# Swaps in a minibinder against RlpA

The target is the probable endolytic peptidoglycan transglycosylase RlpA from a Saprospiraceae bacterium.

Target sequence: MLYRIFIILTILTSKSCPQQPDFNYYEEGIASYYHDALEGNLTANGEVFTQDKLTAAHRTLPFGTRVLVHRPEVDKSIWVTINDRGPFNYKRIIDLSRSAADSLGMVHDGISDVIIKARVADSHSNVGDD

Starting binder sequence: MEEFFKSFESDEDYELYKGLIILEANSKSGSKVVELVLKGDKKIRKKVLDFLFEIFDELQKIPNEIDKEKLEKKVQEFLK

Computed backbone of the complex, before any changes:
Amino acid sequence: MLYRIFIILTILTSKSCPQQPDFNYYEEGIASYYHDALEGNLTANGEVFTQDKLTAAHRTLPFGTRVLVHRPEVDKSIWVTINDRGPFNYKRIIDLSRSAADSLGMVHDGISDVIIKARVADSHSNVGDD
Amino acid sequence: MEEFFKSFESDEDYELYKGLIILEANSKSGSKVVELVLKGDKKIRKKVLDFLFEIFDELQKIPNEIDKEKLEKKVQEFLK
């Protein structure tokens, strides 16, 4: 009965579809990727590391943060999820799984300059916490 | 070694754990370095971490292309 009304209203109001998250974190630096010897070992958040998942290590970003990694040299980007800590070598800002590094075309180079962007969700409330 | 990871107090200890995994995979003398970490104090663990940072920055341009003979020589020099 109301189908046609809802269809018309949806069409009239659906002119903006946010395709990108609002980024509130930006960092530039050097990325590398994990050595294969780390396959099957635990990450800092307790997951089993595998090179074929799109994951990364970062020193401070919350676990579960989705990070857009951009390699300007070749204009390639890939989304990764933070599940690990490091790199503690401060010369680097992020260590990628090999699959993420391969998507950026950086595996043969080993390291690359990157720009990382994230929407850091501070969703927990300290007010009224236990 | 996983039990050892749970006894670490910081993210540096976790990075040490990851570096030791790579070292054991690529150096026959790497197990002696692991023994130093397991039996050592915080000063020894810091020295091992600094060593791992230095050699992997120097030797590991591409993470999976480590010169194992050069690495083994560096490890044996460290163990002296």

Nothing here was measured in a lab: every structure and every outcome is a model's prediction.

## E to W at position 15, I to F at position 62

Problem: How does the starting binder take two aromatic swaps?

Solution: Computed binding goes down sharply, and the model cannot place the binder reliably. Originally, E15 in helix 2 rests on target F88, and loop residue I62 on target H108 and G110. Either swap could be responsible.

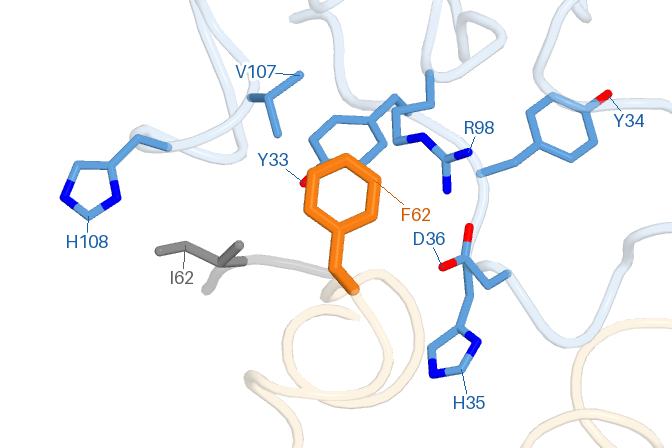
I to F at position 62 (old side chain gray, new orange, target blue), overlaid on the earlier pose near target Y33, H35 and H108. Only one of the repeated predictions is pictured each time, with dashes for its possible hydrogen bonds; some don't hold up in repeat predictions, and the text doesn't count them.

## I to Q at position 62

Problem: What does a polar side chain do here?

Solution: It is computed to be strongly unfavorable, leaving the pose uncertain. The contact with target H108 and G110 probably prefers a hydrophobic group to an amide.

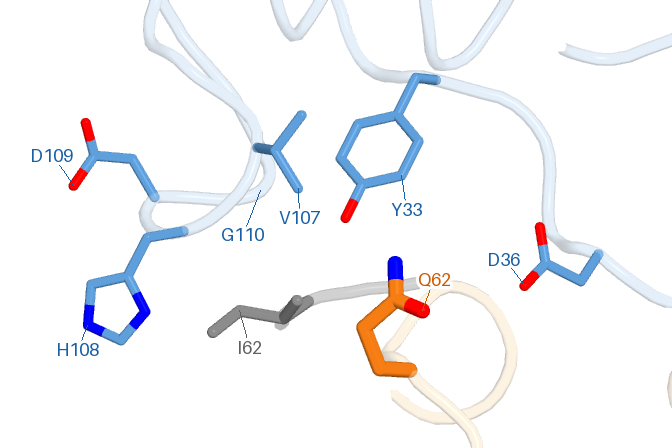
I to Q at position 62, overlaid on the earlier pose near target H108 and G110.

## E to F at position 15

Problem: What follows from a phenyl ring facing target F88?

Solution: Computed binding hardly moves, so the swap is not kept. F15 reaches target R85 and G86 as well as F88, but binder P63 loses its backbone hydrogen bond to target H35, perhaps offsetting that gain.

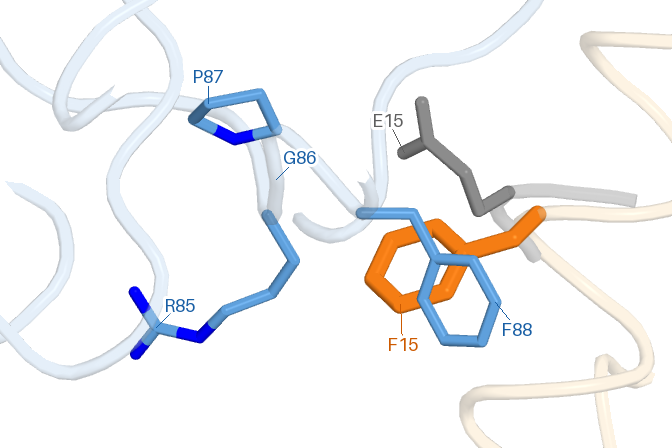
E to F at position 15, with target R85, G86 and F88.

## I to P at position 21

Problem: How does proline fare in helix 2?

Solution: Computed binding goes down steeply, with no dependable pose. I21 lies against target A37, L38 and N41. Proline likely loses that packing and, lacking a backbone NH, strains the helix.

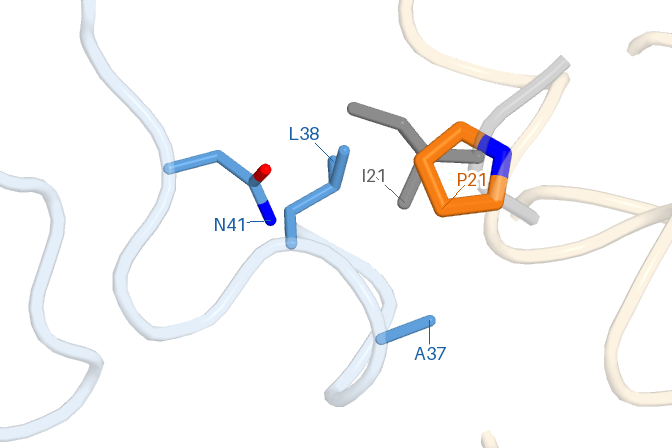
I to P at position 21, overlaid on the earlier pose near target A37, L38 and N41.

## Y to L at position 14

Problem: Can leucine stand in for this helix 2 tyrosine?

Solution: The swap is computed to be highly unfavorable, and the binder's placement becomes doubtful. Y14 packs against target T43, A44 and D84, and hydrogen-bonds to D84 and the backbone of L42 and A44. Leucine lacks both ring and hydroxyl, which probably explains the loss.

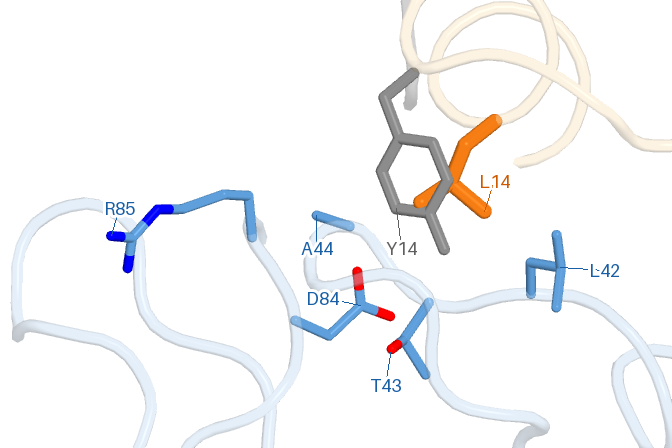
Y to L at position 14, with target L42, T43, A44 and D84.

## N to K at position 26

Problem: What does a positive charge do at this helix 2 site?

Solution: Computed binding goes far down, and no trustworthy pose emerges. N26 hydrogen-bonds to target H35, which may suit a short neutral amide better than a long cation.

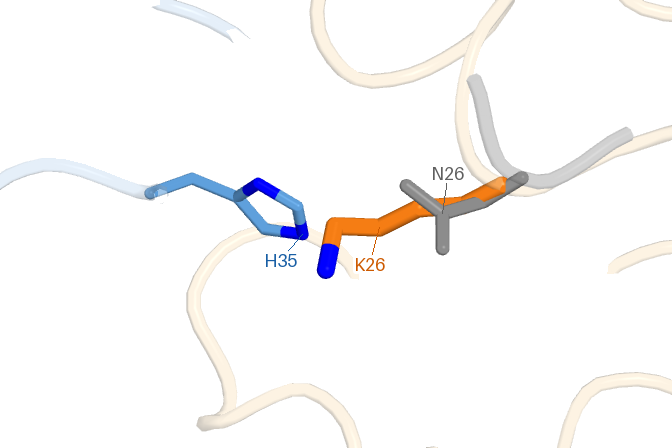
N to K at position 26, overlaid on the earlier pose near target H35.

## P to T at position 63

Problem: How does the loop respond to threonine?

Solution: The swap is computed to be unfavorable. P63 sits against target Y33 and G110, its backbone hydrogen-bonded to H35, whereas T63 only grazes H108, D109 and G110. Binder N64 shifts its packing from target D36 to Y33. Proline's rigidity probably holds the loop in place.

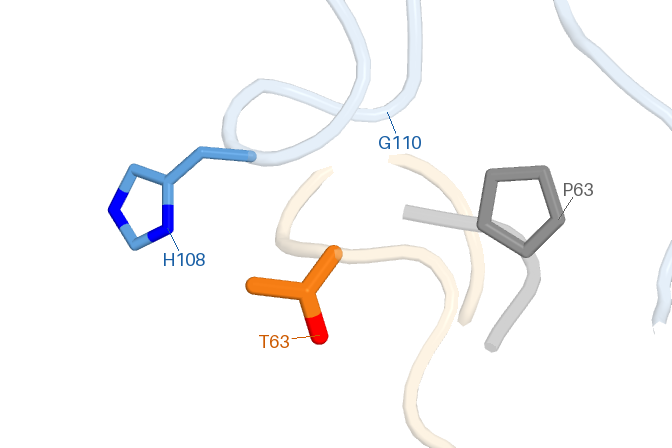
P to T at position 63, with the old binder overlaid on the new pose near target H108 and G110.

## I to M at position 21

Problem: Is one hydrophobic side chain as good as another?

Solution: Methionine is computed to be very unfavorable, with no reliable pose. The patch at target A37, L38 and N41 seems to favor isoleucine's compact, branched shape over a flexible chain.

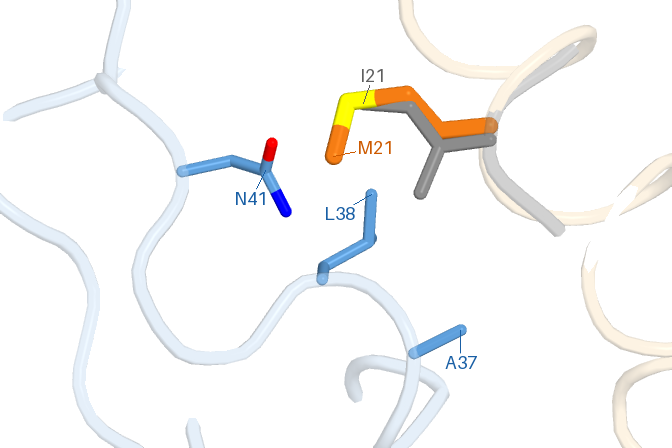
I to M at position 21, overlaid on the earlier pose near target A37, L38 and N41.

## E to F at position 15, K to R at position 61

Problem: What happens when F15 comes with a loop arginine?

Solution: Computed binding goes up, and this variant becomes the running best. F15 contacts target F88, as E15 did. K61 brushed target D109, G110 and I111, and R61 brushes only the latter two. Binder K18 loses its hydrogen bond to the target's R85 backbone. Since F15 alone changed little, R61 or the pairing probably matters, though the contacts do not show why.

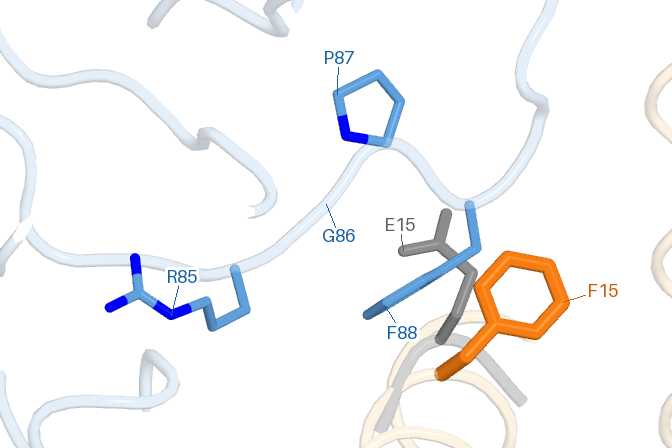
E to F at position 15, with target R85, G86 and F88.

## I to Y at position 21

Problem: How does an aromatic ring compare with the running best's isoleucine?

Solution: Computed binding goes down heavily, and the pose is unresolved. Tyrosine is presumably too bulky for the space beside target A37, L38 and N41.

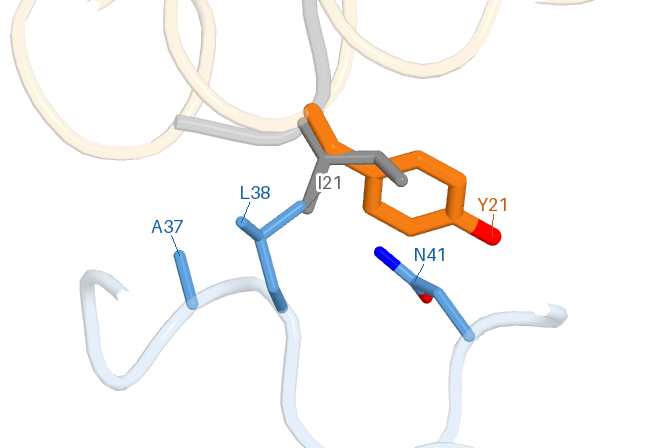
I to Y at position 21, with target A37, L38 and N41.

## I to Q at position 22, P to Y at position 63

Problem: What comes of swapping two neighbors of target H35?

Solution: The pair is computed to be strongly unfavorable, with no credible placement. I22 in helix 2 contacts target H35 and L38, while P63 contacts Y33 and H35. Added polarity, a looser loop or both could be responsible.

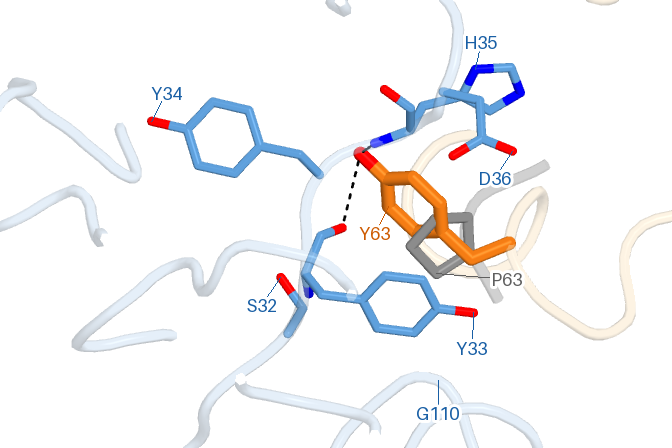
P to Y at position 63, with target Y33, H35 and G110.

## F to W at position 53, I to V at position 62

Problem: What if one hydrophobic residue grows and another shrinks?

Solution: Computed binding goes down sharply. In helix 4, W53 keeps target F88 but trades N89 for Y90. V62 keeps target G110 but loses D109. Despite some new contacts elsewhere, binder Y14 and N64 lose hydrogen bonds to target A44 and D36, respectively. Neither swap can be singled out.

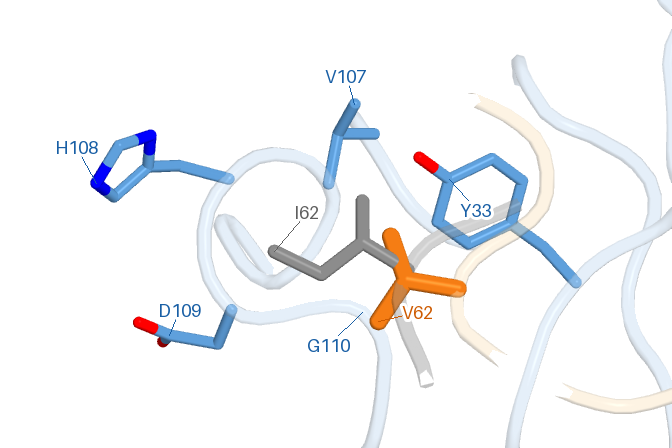
I to V at position 62, with target H108, D109 and G110.

## N to R at position 26

Problem: How does arginine fare beside target H35?

Solution: It is computed to be highly unfavorable. Yet R26 keeps the hydrogen bond to H35 and adds packing against it, and binder K18 regains the target's R85 backbone. The contacts do not explain the drop, though lysine also fared poorly here.

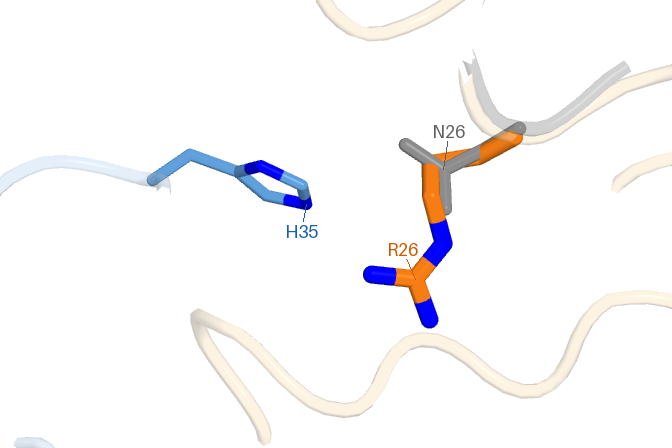
N to R at position 26, with target H35.

## F to M at position 5

Problem: Does a helix 1 residue without steady target contact matter?

Solution: Computed binding goes up greatly, giving a new running best. M5 nestles against target A44 and R85, and both it and binder F4 form backbone-to-backbone hydrogen bonds with A44. Binder L49 also gains target F88, while Y14 loses its L42 hydrogen bond and D84 packing. The slimmer side chain may let the binder's N-terminal end settle onto the target.

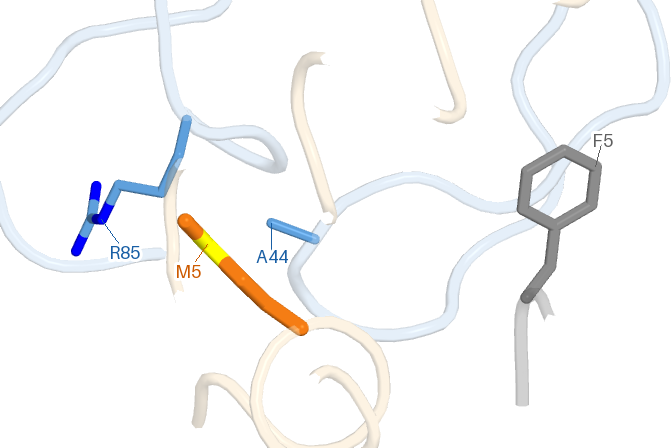
F to M at position 5, with the old binder overlaid on the new pose near target A44 and R85.

## L to M at position 49, I to N at position 66

Problem: What do these helix 4 and loop swaps do together?

Solution: They are computed to be very unfavorable. M49 retains L49's contact with target F88, but N66 loses I66's faint touch on target H35. Binder R61, I62 and P63 lose packing against target I111, G110 and Y33, respectively. This suggests a displaced loop, though neither swap was tested alone.

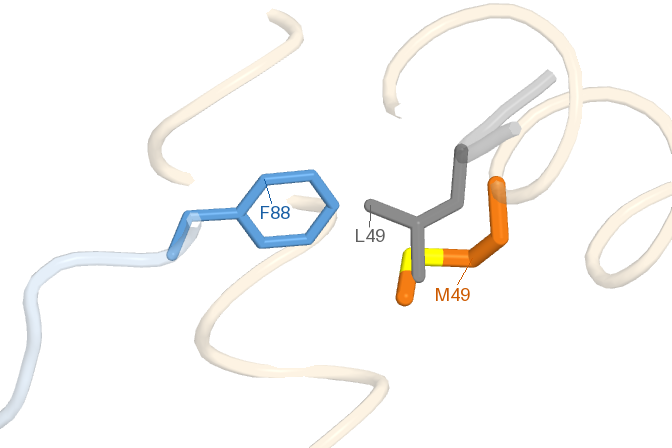
L to M at position 49, with target F88.

## E to K at position 2

Problem: What does reversing a charge near the N-terminus do?

Solution: Computed binding goes far down. Neither residue steadily contacts the target, but binder F4 and M5 lose their backbone hydrogen bonds to target A44, and F4 leaves L42. E2 may help position this segment indirectly.

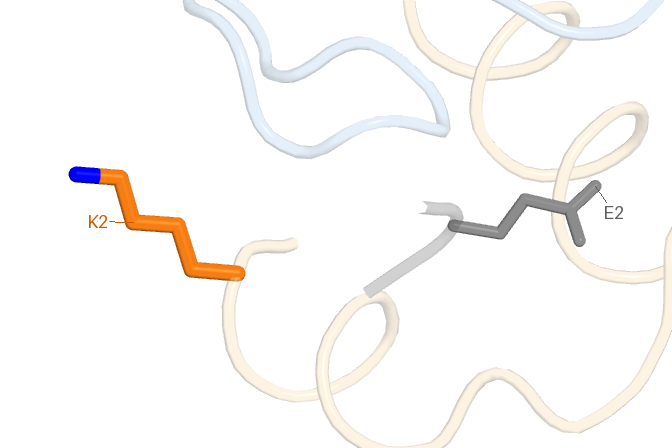
E to K at position 2, with the old binder overlaid on the new pose and no target residue close enough to draw.

## M to R at position 5, I to A at position 22

Problem: How does the binder respond to one charged and one smaller residue?

Solution: Computed binding goes down steeply, leaving no dependable pose. R5 could be repelled by target R85, and A22 could leave a gap at target H35 and L38. The two effects cannot be separated.

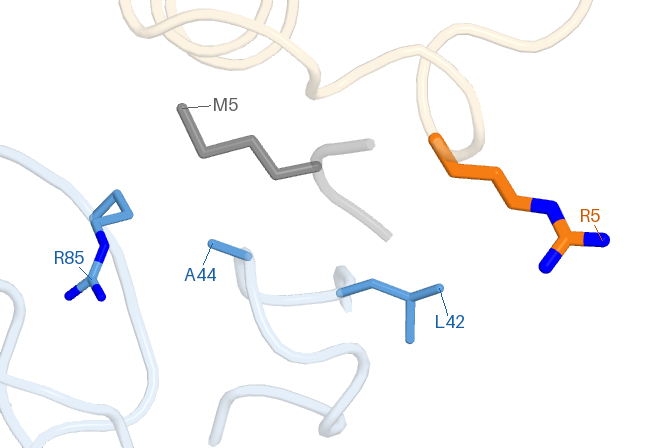
M to R at position 5, overlaid on the earlier pose near target A44 and R85.

## R to A at position 61, I to Q at position 62

Problem: What follows from swapping these adjacent loop residues?

Solution: The pair is computed to be unfavorable. R61 rests on target I111 in the running best, but A61 only skims that region. Q62 trades target D109 and G110 for packing against H108 and a hydrogen bond to its backbone. Binder N64 loses hydrogen bonds to target H35 and D36. The earlier result for Q62 makes it a suspect, but A61 may contribute.

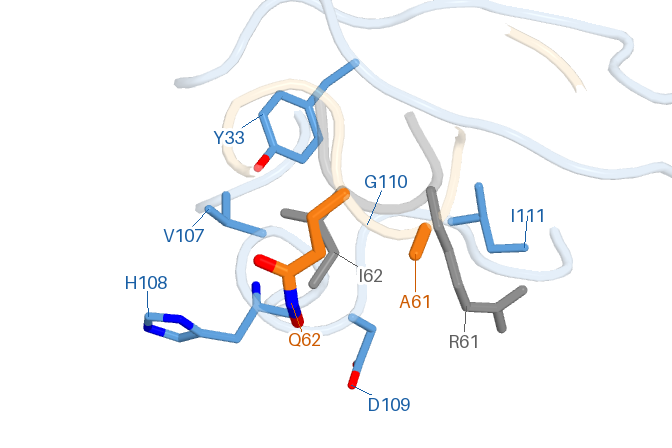
R to A at position 61 and I to Q at position 62, with target H108, D109, G110 and I111.

## The final design

The best design carries F to M at position 5, E to F at position 15 and K to R at position 61. Its computed binding is far above the start's, with a confidently predicted interface.

Final sequence: MEEFMKSFESDEDYFLYKGLIILEANSKSGSKVVELVLKGDKKIRKKVLDFLFEIFDELQRIPNEIDKEKLEKKVQEFLK

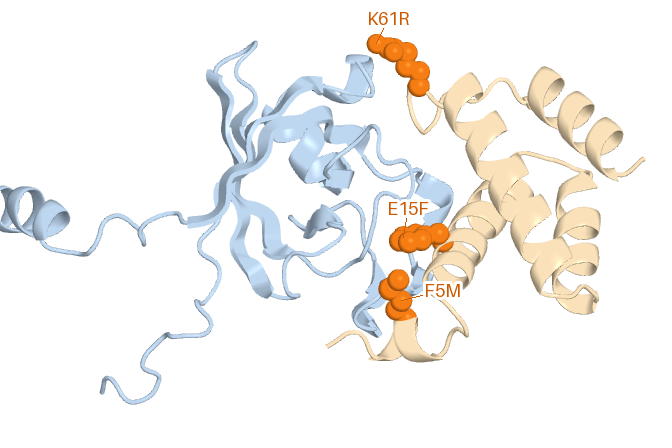
The final complex, with the target pale blue, the binder pale orange and changed side chains as orange spheres.

## What this target wants

The predictions favor a flexible hydrophobic M5 at target A44 and R85, with E2 retained nearby. In helix 2, they favor Y14's ring and hydroxyl at target A44 and D84, branched I21 at A37 and L38, and short, neutral N26 at H35. In the loop, they favor hydrophobic I62 at target G110 and rigid P63 at Y33 and H35, with R61 beneficial when paired with F15.

Binder F15, L49 and F53 surround target F88 with hydrophobic groups, and I22 covers target L38. Binder K18 and D57 form salt bridges with target D84 and K91, though neither was varied.

The predictions disfavor lysine at position 2, leucine at 14, proline, methionine or tyrosine at 21, long cations at 26, glutamine at 62 and threonine at 63.